Q: The target is a YlxR domain-containing protein: MHIGPVRTCVGCRLRAVDAELLRVVLVAGVLVPDPGRRRPGRGAWLHPDPECLRVAERRRAFPRALRVPGPLDVAAVREHLEQRLGT

The starting antibody Fv is: VH: QVQLVQSGAEVKKPGASVKVSCKASGYTYTNYLINWVRQAPGQGLEWMGEITRKNGVIYYDEKFQGRVTMTRDTSISTAYMELSRLRSDDTAVYYCARREKRKKKDKEYWGQGTTVTVSS VL: DIQMTQSPSFLSASVGDRVTITCRASQSVKKYVAWYQQKPEKAPKRLIYKASTLASGVPSRFSGSGSGTEFTLTISSLQPEDFATYYCQQYSFFTQTFGQGTKLEIK

Co-folded model of the target and the binder:
Amino acid sequence: MHIGPVRTCVGCRLRAVDAELLRVVLVAGVLVPDPGRRRPGRGAWLHPDPECLRVAERRRAFPRALRVPGPLDVAAVREHLEQRLGT
Amino acid sequence: QVQLVQSGAEVKKPGASVKVSCKASGYTYTNYLINWVRQAPGQGLEWMGEITRKNGVIYYDEKFQGRVTMTRDTSISTAYMELSRLRSDDTAVYYCARREKRKKKDKEYWGQGTTVTVSS
Amino acid sequence: DIQMTQSPSFLSASVGDRVTITCRASQSVKKYVAWYQQKPEKAPKRLIYKASTLASGVPSRFSGSGSGTEFTLTISSLQPEDFATYYCQQYSFFTQTFGQGTKLEIK
Repeated sequence: MHIGPVRTCVGCRLRAVDAELLRVVLVAGVLVPDPGRRRPGRGAWLHPDPECLRVAERRRAFPRALRVPGPLDVAAVREHLEQRLGT
Repeated sequence: QVQLVQSGAEVKKPGASVKVSCKASGYTYTNYLINWVRQAPGQGLEWMGEITRKNGVIYYDEKFQGRVTMTRDTSISTAYMELSRLRSDDTAVYYCARREKRKKKDKEYWGQGTTVTVSS
Repeated sequence: DIQMTQSPSFLSASVGDRVTITCRASQSVKKYVAWYQQKPEKAPKRLIYKASTLASGVPSRFSGSGSGTEFTLTISSLQPEDFATYYCQQYSFFTQTFGQGTKLEIK
């Protein structure tokens, strides 16, 4: 039974329902978190986990998922995760 | 030191709505988020949702999706939680909790709680 | 949702005892577990976060350990003021979950 859209985390490459993943979009050339899922455009999906972000950045997964040239700055996404999970 | 002061106790009838406020006083720090947690009489803690100050990012527990609205007004350092279509099992103490991200250790502050009683 | 199951639900111990409360997550929450103390008629107080980081102002007799699915809170030498209910919380996922609580009674 289908319980919601399934997406692939661009960091760890594991599948999860979209409710478990952070949507990340490109707005005017900048990667921004889209937790409300209201921003237009193509999104990439990421577990809200610093390790998944680190792997995604290392492997340049965001440019590939968003079909744009890279590299892309992940600072806004990193700041979002740090705010939630603490130091 | 930061204090979180919540609005006063509320008595409501089933079907009504309640809006609880949570005002931070004293020192202001901008890198924070607000959690809302409730506790029914004699029961454990139940997370309801969170809202960040900087981005206004909101997450709700699925149980409350469609009935809860969390907002903030950063100009007066106040967060709000509104719960609609109240039922008797919404009777609880509602807490706001503020987590501030710091370089050394994060700080966490709790409001005093707001008792909401839903009865006919 | 992730379930957090605490054991025991009730615990009775004497001043000076070493007390351990455990919490099991239904799936990995990595290290993103906090422990809370709540006294009657009071808001919860955070003791531990990130599984083992002691919160500001919390006595060093409190410690936490674990990762993945198994976590413990330890009080190394129980004091009379430690009478309270203790909760674990996972915050690894967007939806956060508290355990059902452990009531600690002092003999």

A: All structures and changes in binding discussed here are predictions, not measurements.

Q: Numbering each chain sequentially, what does heavy-chain Lys103Gln + light-chain Ser92Asp do?

A: Predicted affinity is lower, so the starting design remains the current lead. The original lysine only grazes target Thr87, and the serine target Pro48. Such faint contacts do not explain the loss, and the mutant has no reliable bound structure to inspect.

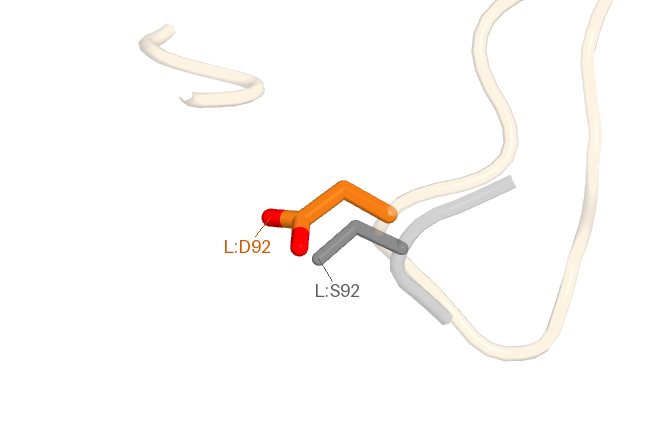
Light-chain Ser92Asp, with the old side chain gray and the new one orange; target residues, blue in these close-ups, are too distant to appear here. In every panel, a dashed line is a polar contact in that particular model; the description keeps to bonds found in a majority of the models.

Q: What about heavy-chain Thr52Tyr?

A: It outperforms the start in silico and becomes the current lead. Threonine in this CDR-H2 position scarcely reaches target Gln83, whereas tyrosine lies against the target's helical Glu79, His80 and Gln83 and hydrogen-bonds to Glu79. The ring's greater reach probably outweighs losses elsewhere, including the salt bridge from heavy-chain Lys101 to target Glu82.

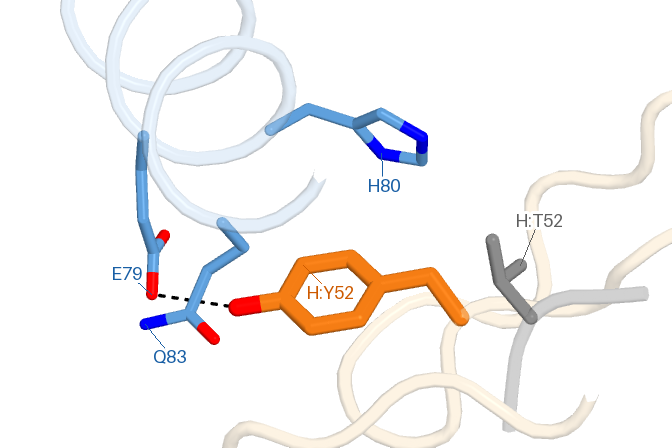
Heavy-chain Thr52Tyr beside target Glu79, His80 and Gln83.

Q: How does heavy-chain Glu50Trp fare?

A: It comes out far behind in the prediction. The CDR-H2 glutamate rests against target Arg84 and forms a salt bridge with it. The mutant cannot be placed with confidence, plausibly because tryptophan removes the complementary charge and crowds the arginine.

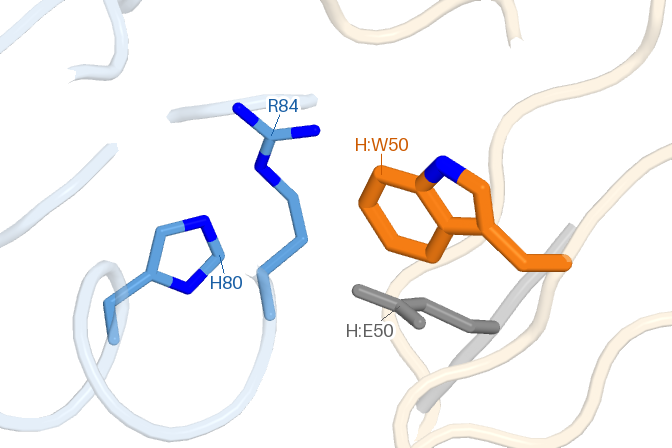
Heavy-chain Glu50Trp with target His80 and Arg84.

Q: And heavy-chain Asn31Trp + light-chain Tyr32Phe?

A: This mutant is much less likely to bind, by the model. The CDR-H1 asparagine lightly brushes target Glu79 and Gln83, while the CDR-L1 tyrosine leans on target Leu85. No dependable complex emerges, and either the added bulk or the missing hydroxyl could be responsible.

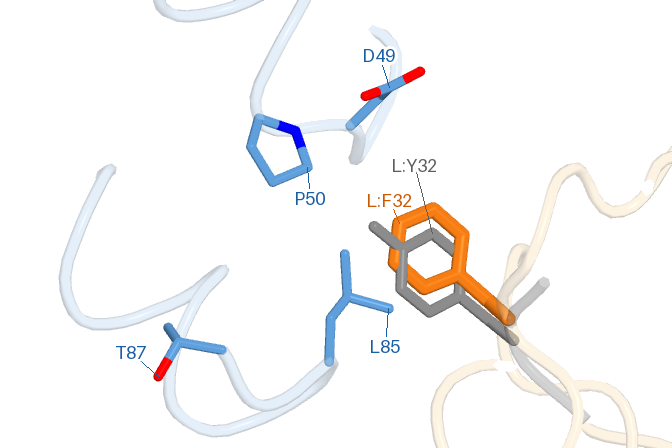
Light-chain Tyr32Phe near target Asp49, Pro50, Leu85 and Thr87.

Q: What happens with heavy-chain Tyr52Arg + light-chain Tyr32Leu?

A: Predicted affinity is far lower. The substitutions remove the aromatic ring covering target Glu79, His80 and Gln83 and the one against target Leu85, leaving the binding mode uncertain. Flat rings may suit this helix better, though the two effects cannot be separated.

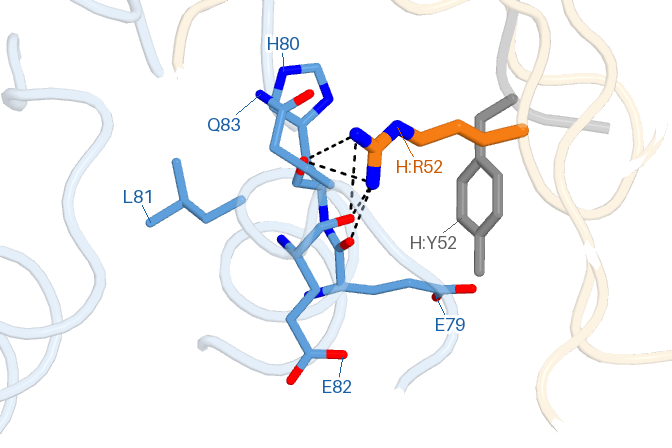
Heavy-chain Tyr52Arg alongside target Glu79 through Gln83.

Q: What does heavy-chain Arg53Ser + light-chain Phe93Ile give?

A: It comes out far ahead in the prediction, and both substitutions join the current lead. Heavy-chain position 53 has no lasting target contact with either residue. In CDR-L3, isoleucine keeps phenylalanine's contacts with target Glu20 and Pro48 and its backbone hydrogen bond to target Arg84.

Nearby, heavy-chain Asn55 takes over hydrogen bonding to target His80 from heavy-chain Tyr59, which now meets target Gly36, and light-chain Phe94 reaches target Pro35. The loops may settle more favorably, but neither substitution can be credited alone.

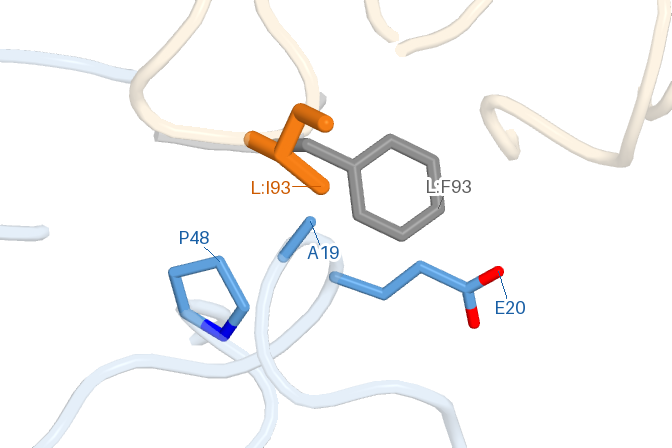
Light-chain Phe93Ile with target Ala19, Glu20 and Pro48.

Q: How about heavy-chain Arg99Tyr + light-chain Ser92Ala?

A: The pair underperforms the current lead badly in silico. The CDR-H3 arginine donates a hydrogen bond to the backbone of target Arg84, whereas tyrosine sits against target Gly86. Heavy-chain Leu33 also loses target Gln83. Light-chain position 92 stays marginal, so the lost hydrogen bond is a plausible cause, though not an isolated one.

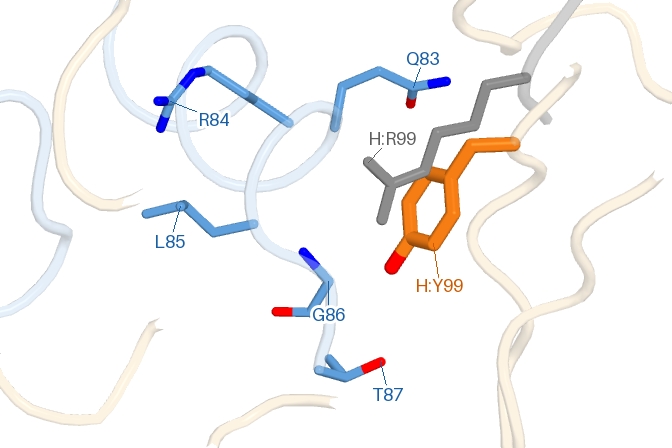
Heavy-chain Arg99Tyr beside target Gln83 through Thr87.

Q: What is the result of heavy-chain Tyr52Gln + Lys101Ser?

A: By the model, binding is much less likely. Glutamine hydrogen-bonds to target His80 but gives up tyrosine's contacts with target Glu79 and Gln83. Serine keeps a backbone bond to Gln83 and adds one to the backbone of target Glu82, yet lacks lysine's reach along target Gly86 and Thr87. New polar contacts apparently fail to replace the lost packing.

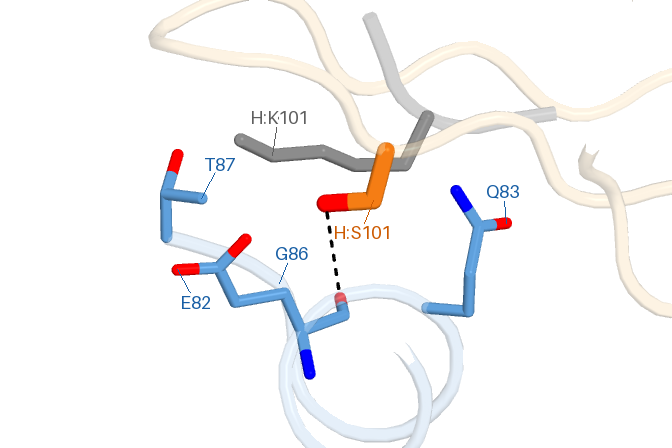
Heavy-chain Lys101Ser with target Glu82, Gln83, Gly86 and Thr87.

Q: And heavy-chain Arg102Lys?

A: Predicted affinity is sharply lower, although the charge is preserved. Neither residue engages the target steadily. Heavy-chain Tyr59 loses target Gly36 and light-chain Phe94 loses target Pro35, but the contacts do not really explain so large a drop. Arginine might help shape CDR-H3.

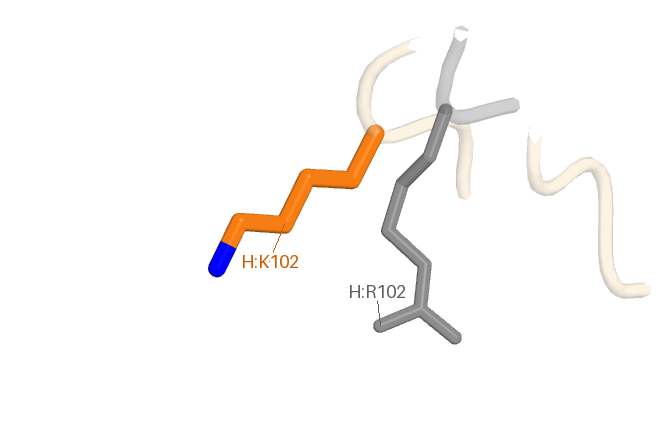
Heavy-chain Arg102Lys, with no target residue close enough to draw.

Q: What does light-chain Gln96Tyr do?

A: It falls far behind in the prediction. The CDR-L3 glutamine only skims target Arg84, and tyrosine makes fuller contact. However, light-chain Phe94 loses both target Arg84 and Pro35, suggesting that the new ring displaces a better-placed neighbor.

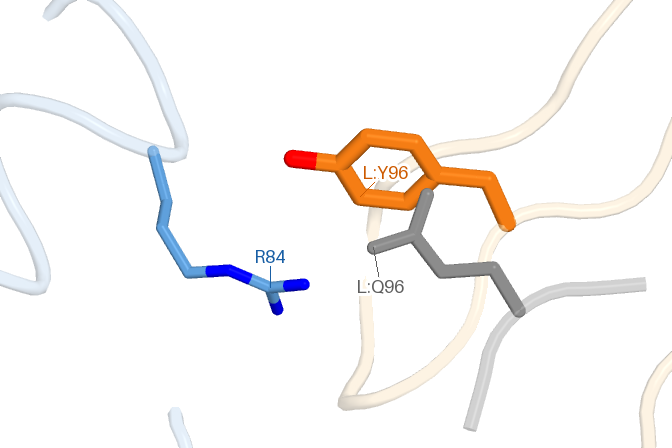
Light-chain Gln96Tyr next to target Arg84.

Q: How does heavy-chain Tyr59Phe + Arg99Asn compare?

A: It underperforms by a wide margin in silico. Phenylalanine retains target Pro35 but not Gly36. Asparagine just brushes target Gln83 and seems too short to reach the target's Arg84 backbone. Both mutants replacing heavy-chain Arg99 lose that bond, although each carries a second substitution.

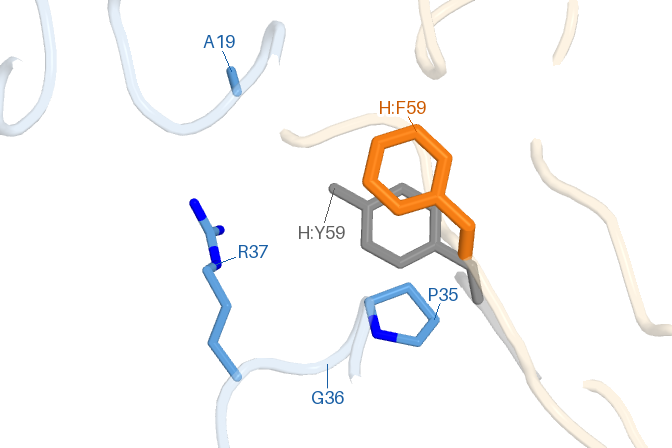
Heavy-chain Tyr59Phe near target Ala19, Pro35, Gly36 and Arg37.

Q: What about heavy-chain Asp106His + light-chain Phe94Glu?

A: Predicted affinity is about unchanged, and the current lead stays. Where aspartate only grazes target Gly86, histidine rests on it and bonds to the backbone of target Gln83. Glutamate keeps phenylalanine's contacts with target Leu22, Pro35 and Arg84, loses Pro48 and Leu81, and adds a hydrogen bond to His80 and a salt bridge to Arg84. Heavy-chain Glu50 meanwhile loses its own bridge to that arginine, so gains and losses may cancel.

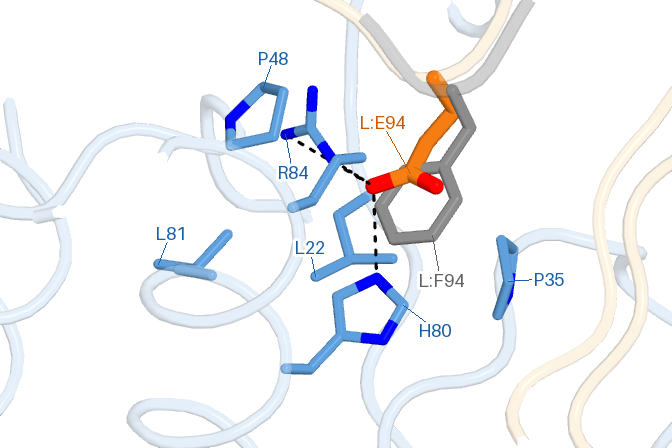
Light-chain Phe94Glu among target Leu22, Pro35, Pro48, His80, Leu81 and Arg84.

Q: And heavy-chain Tyr52Asn + Val57Tyr?

A: This mutant is less likely to bind, by the model. The new tyrosine keeps valine's contacts with target Pro35 and His80 and bonds to the backbone of target Pro33. Asparagine, however, hardly reaches the helix, and heavy-chain Arg99 loses its bond to target Arg84. A ring at position 57 apparently does not make up for these losses.

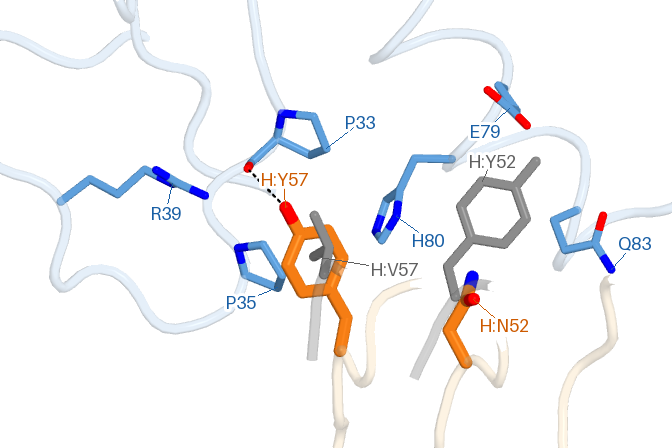
Heavy-chain Tyr52Asn + Val57Tyr with target Pro33, Pro35, Arg39, Glu79, His80 and Gln83.

Q: What happens with light-chain Tyr91Gly?

A: The prediction puts it far behind. This CDR-L3 tyrosine covers target Leu85, and with glycine no convincing bound arrangement appears. Removing the ring probably exposes the hydrophobic leucine and may also loosen the loop.

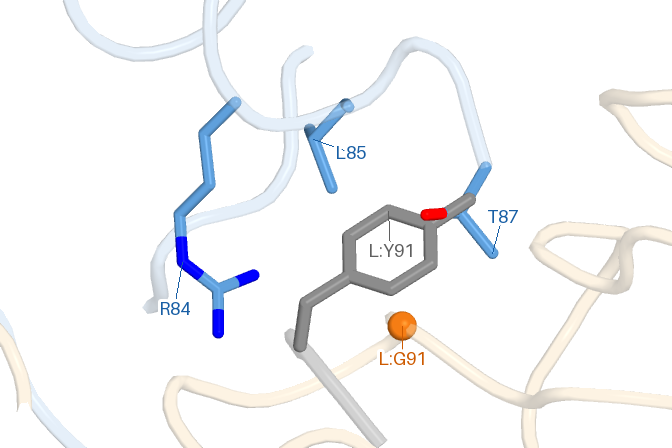
Light-chain Tyr91Gly beside target Arg84, Leu85 and Thr87.

Q: How does heavy-chain Thr30Asn fare?

A: Predicted affinity is higher, making this mutant the current lead. Neither residue at this CDR-H1 position holds a steady contact with the target, so the contacts leave the gain unexplained.

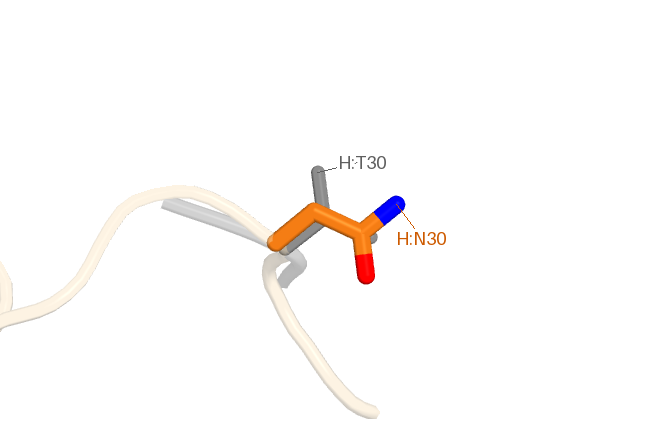
Heavy-chain Thr30Asn, with no target residue near enough to show.

Q: What does light-chain Phe94Ser give?

A: It underperforms in silico. Phenylalanine nestles among target Leu22, Pro35, Pro48 and Arg84, while serine only skims Pro35 and Arg84. Serine probably leaves this largely nonpolar patch underfilled. The earlier glutamate, tolerated alongside another substitution, is longer and offers a compensating charge.

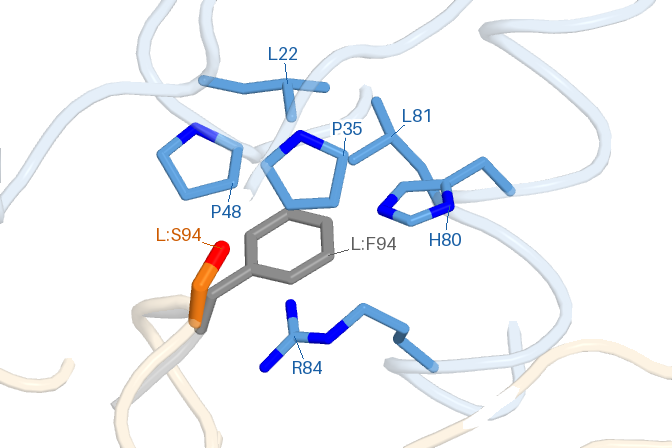
Light-chain Phe94Ser among target Leu22, Pro35, Pro48, His80, Leu81 and Arg84.

Q: What about light-chain Lys50Glu?

A: Binding becomes far less likely, by the model. The CDR-L2 lysine donates a hydrogen bond to the backbone of target Gly86. Glutamate cannot do so and makes only glancing contact with target Leu85, Gly86 and Thr87. Its negative charge may also be repelled by the end of the target chain.

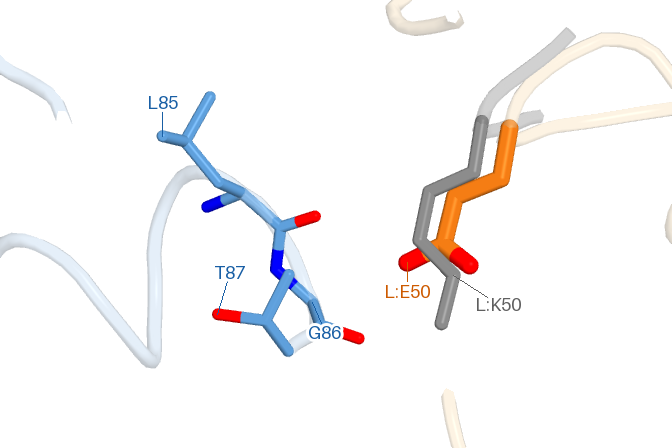
Light-chain Lys50Glu near target Leu85, Gly86 and Thr87.

Q: And heavy-chain Asn55Trp + Ile58Ser?

A: The pair comes out far behind in the prediction. Tryptophan trades asparagine's hydrogen bond to target His80 for contact with target Ala76. Serine hydrogen-bonds to target Arg38, where isoleucine only brushes target Pro35 and Gly36. Heavy-chain Val57 also loses target His80, and heavy-chain Tyr59 target Gly36, suggesting that CDR-H2 fits less well overall.

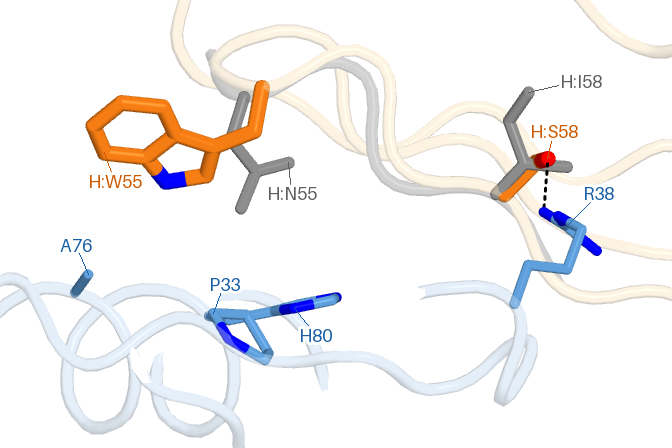
Heavy-chain Asn55Trp + Ile58Ser with target Pro33, Arg38, Ala76 and His80.

Q: Which design is best overall?

A: The one carrying heavy-chain Thr30Asn + Thr52Tyr + Arg53Ser and light-chain Phe93Ile. Its predicted affinity is far higher than the start's, and its interface is modelled with confidence.

Its sequence is: VH: QVQLVQSGAEVKKPGASVKVSCKASGYTYNNYLINWVRQAPGQGLEWMGEIYSKNGVIYYDEKFQGRVTMTRDTSISTAYMELSRLRSDDTAVYYCARREKRKKKDKEYWGQGTTVTVSS VL: DIQMTQSPSFLSASVGDRVTITCRASQSVKKYVAWYQQKPEKAPKRLIYKASTLASGVPSRFSGSGSGTEFTLTISSLQPEDFATYYCQQYSIFTQTFGQGTKLEIK

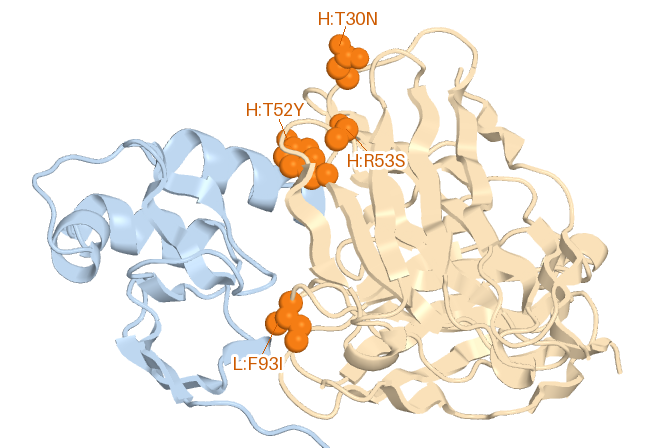
The whole final complex, with the target pale blue, the binder pale orange and side chains that differ from the start as orange spheres.

Q: What does this target want from a binder?

A: The predictions favor a grip on the target helix from Glu79 to Leu85 and its neighboring loops. Target Arg84 is central, pairing with an acid at heavy-chain position 50 and accepting a backbone hydrogen bond from heavy-chain Arg99. Aromatic rings suit heavy-chain position 52, over target His80 and Gln83, and light-chain positions 32 and 91, around target Leu85. Light-chain Ile93 and Phe94 supply nonpolar bulk beside the helix, while heavy-chain Asn55 and light-chain Lys50 hydrogen-bond to target His80 and Gly86, respectively.

The predictions disfavor trimming those rings to small side chains, adding bulk beside target Arg84 at heavy-chain position 50 or light-chain position 96, and reversing the charge of light-chain Lys50. They also favor heavy-chain Asn30 and Arg102, so even loop residues without steady target contacts deserve care.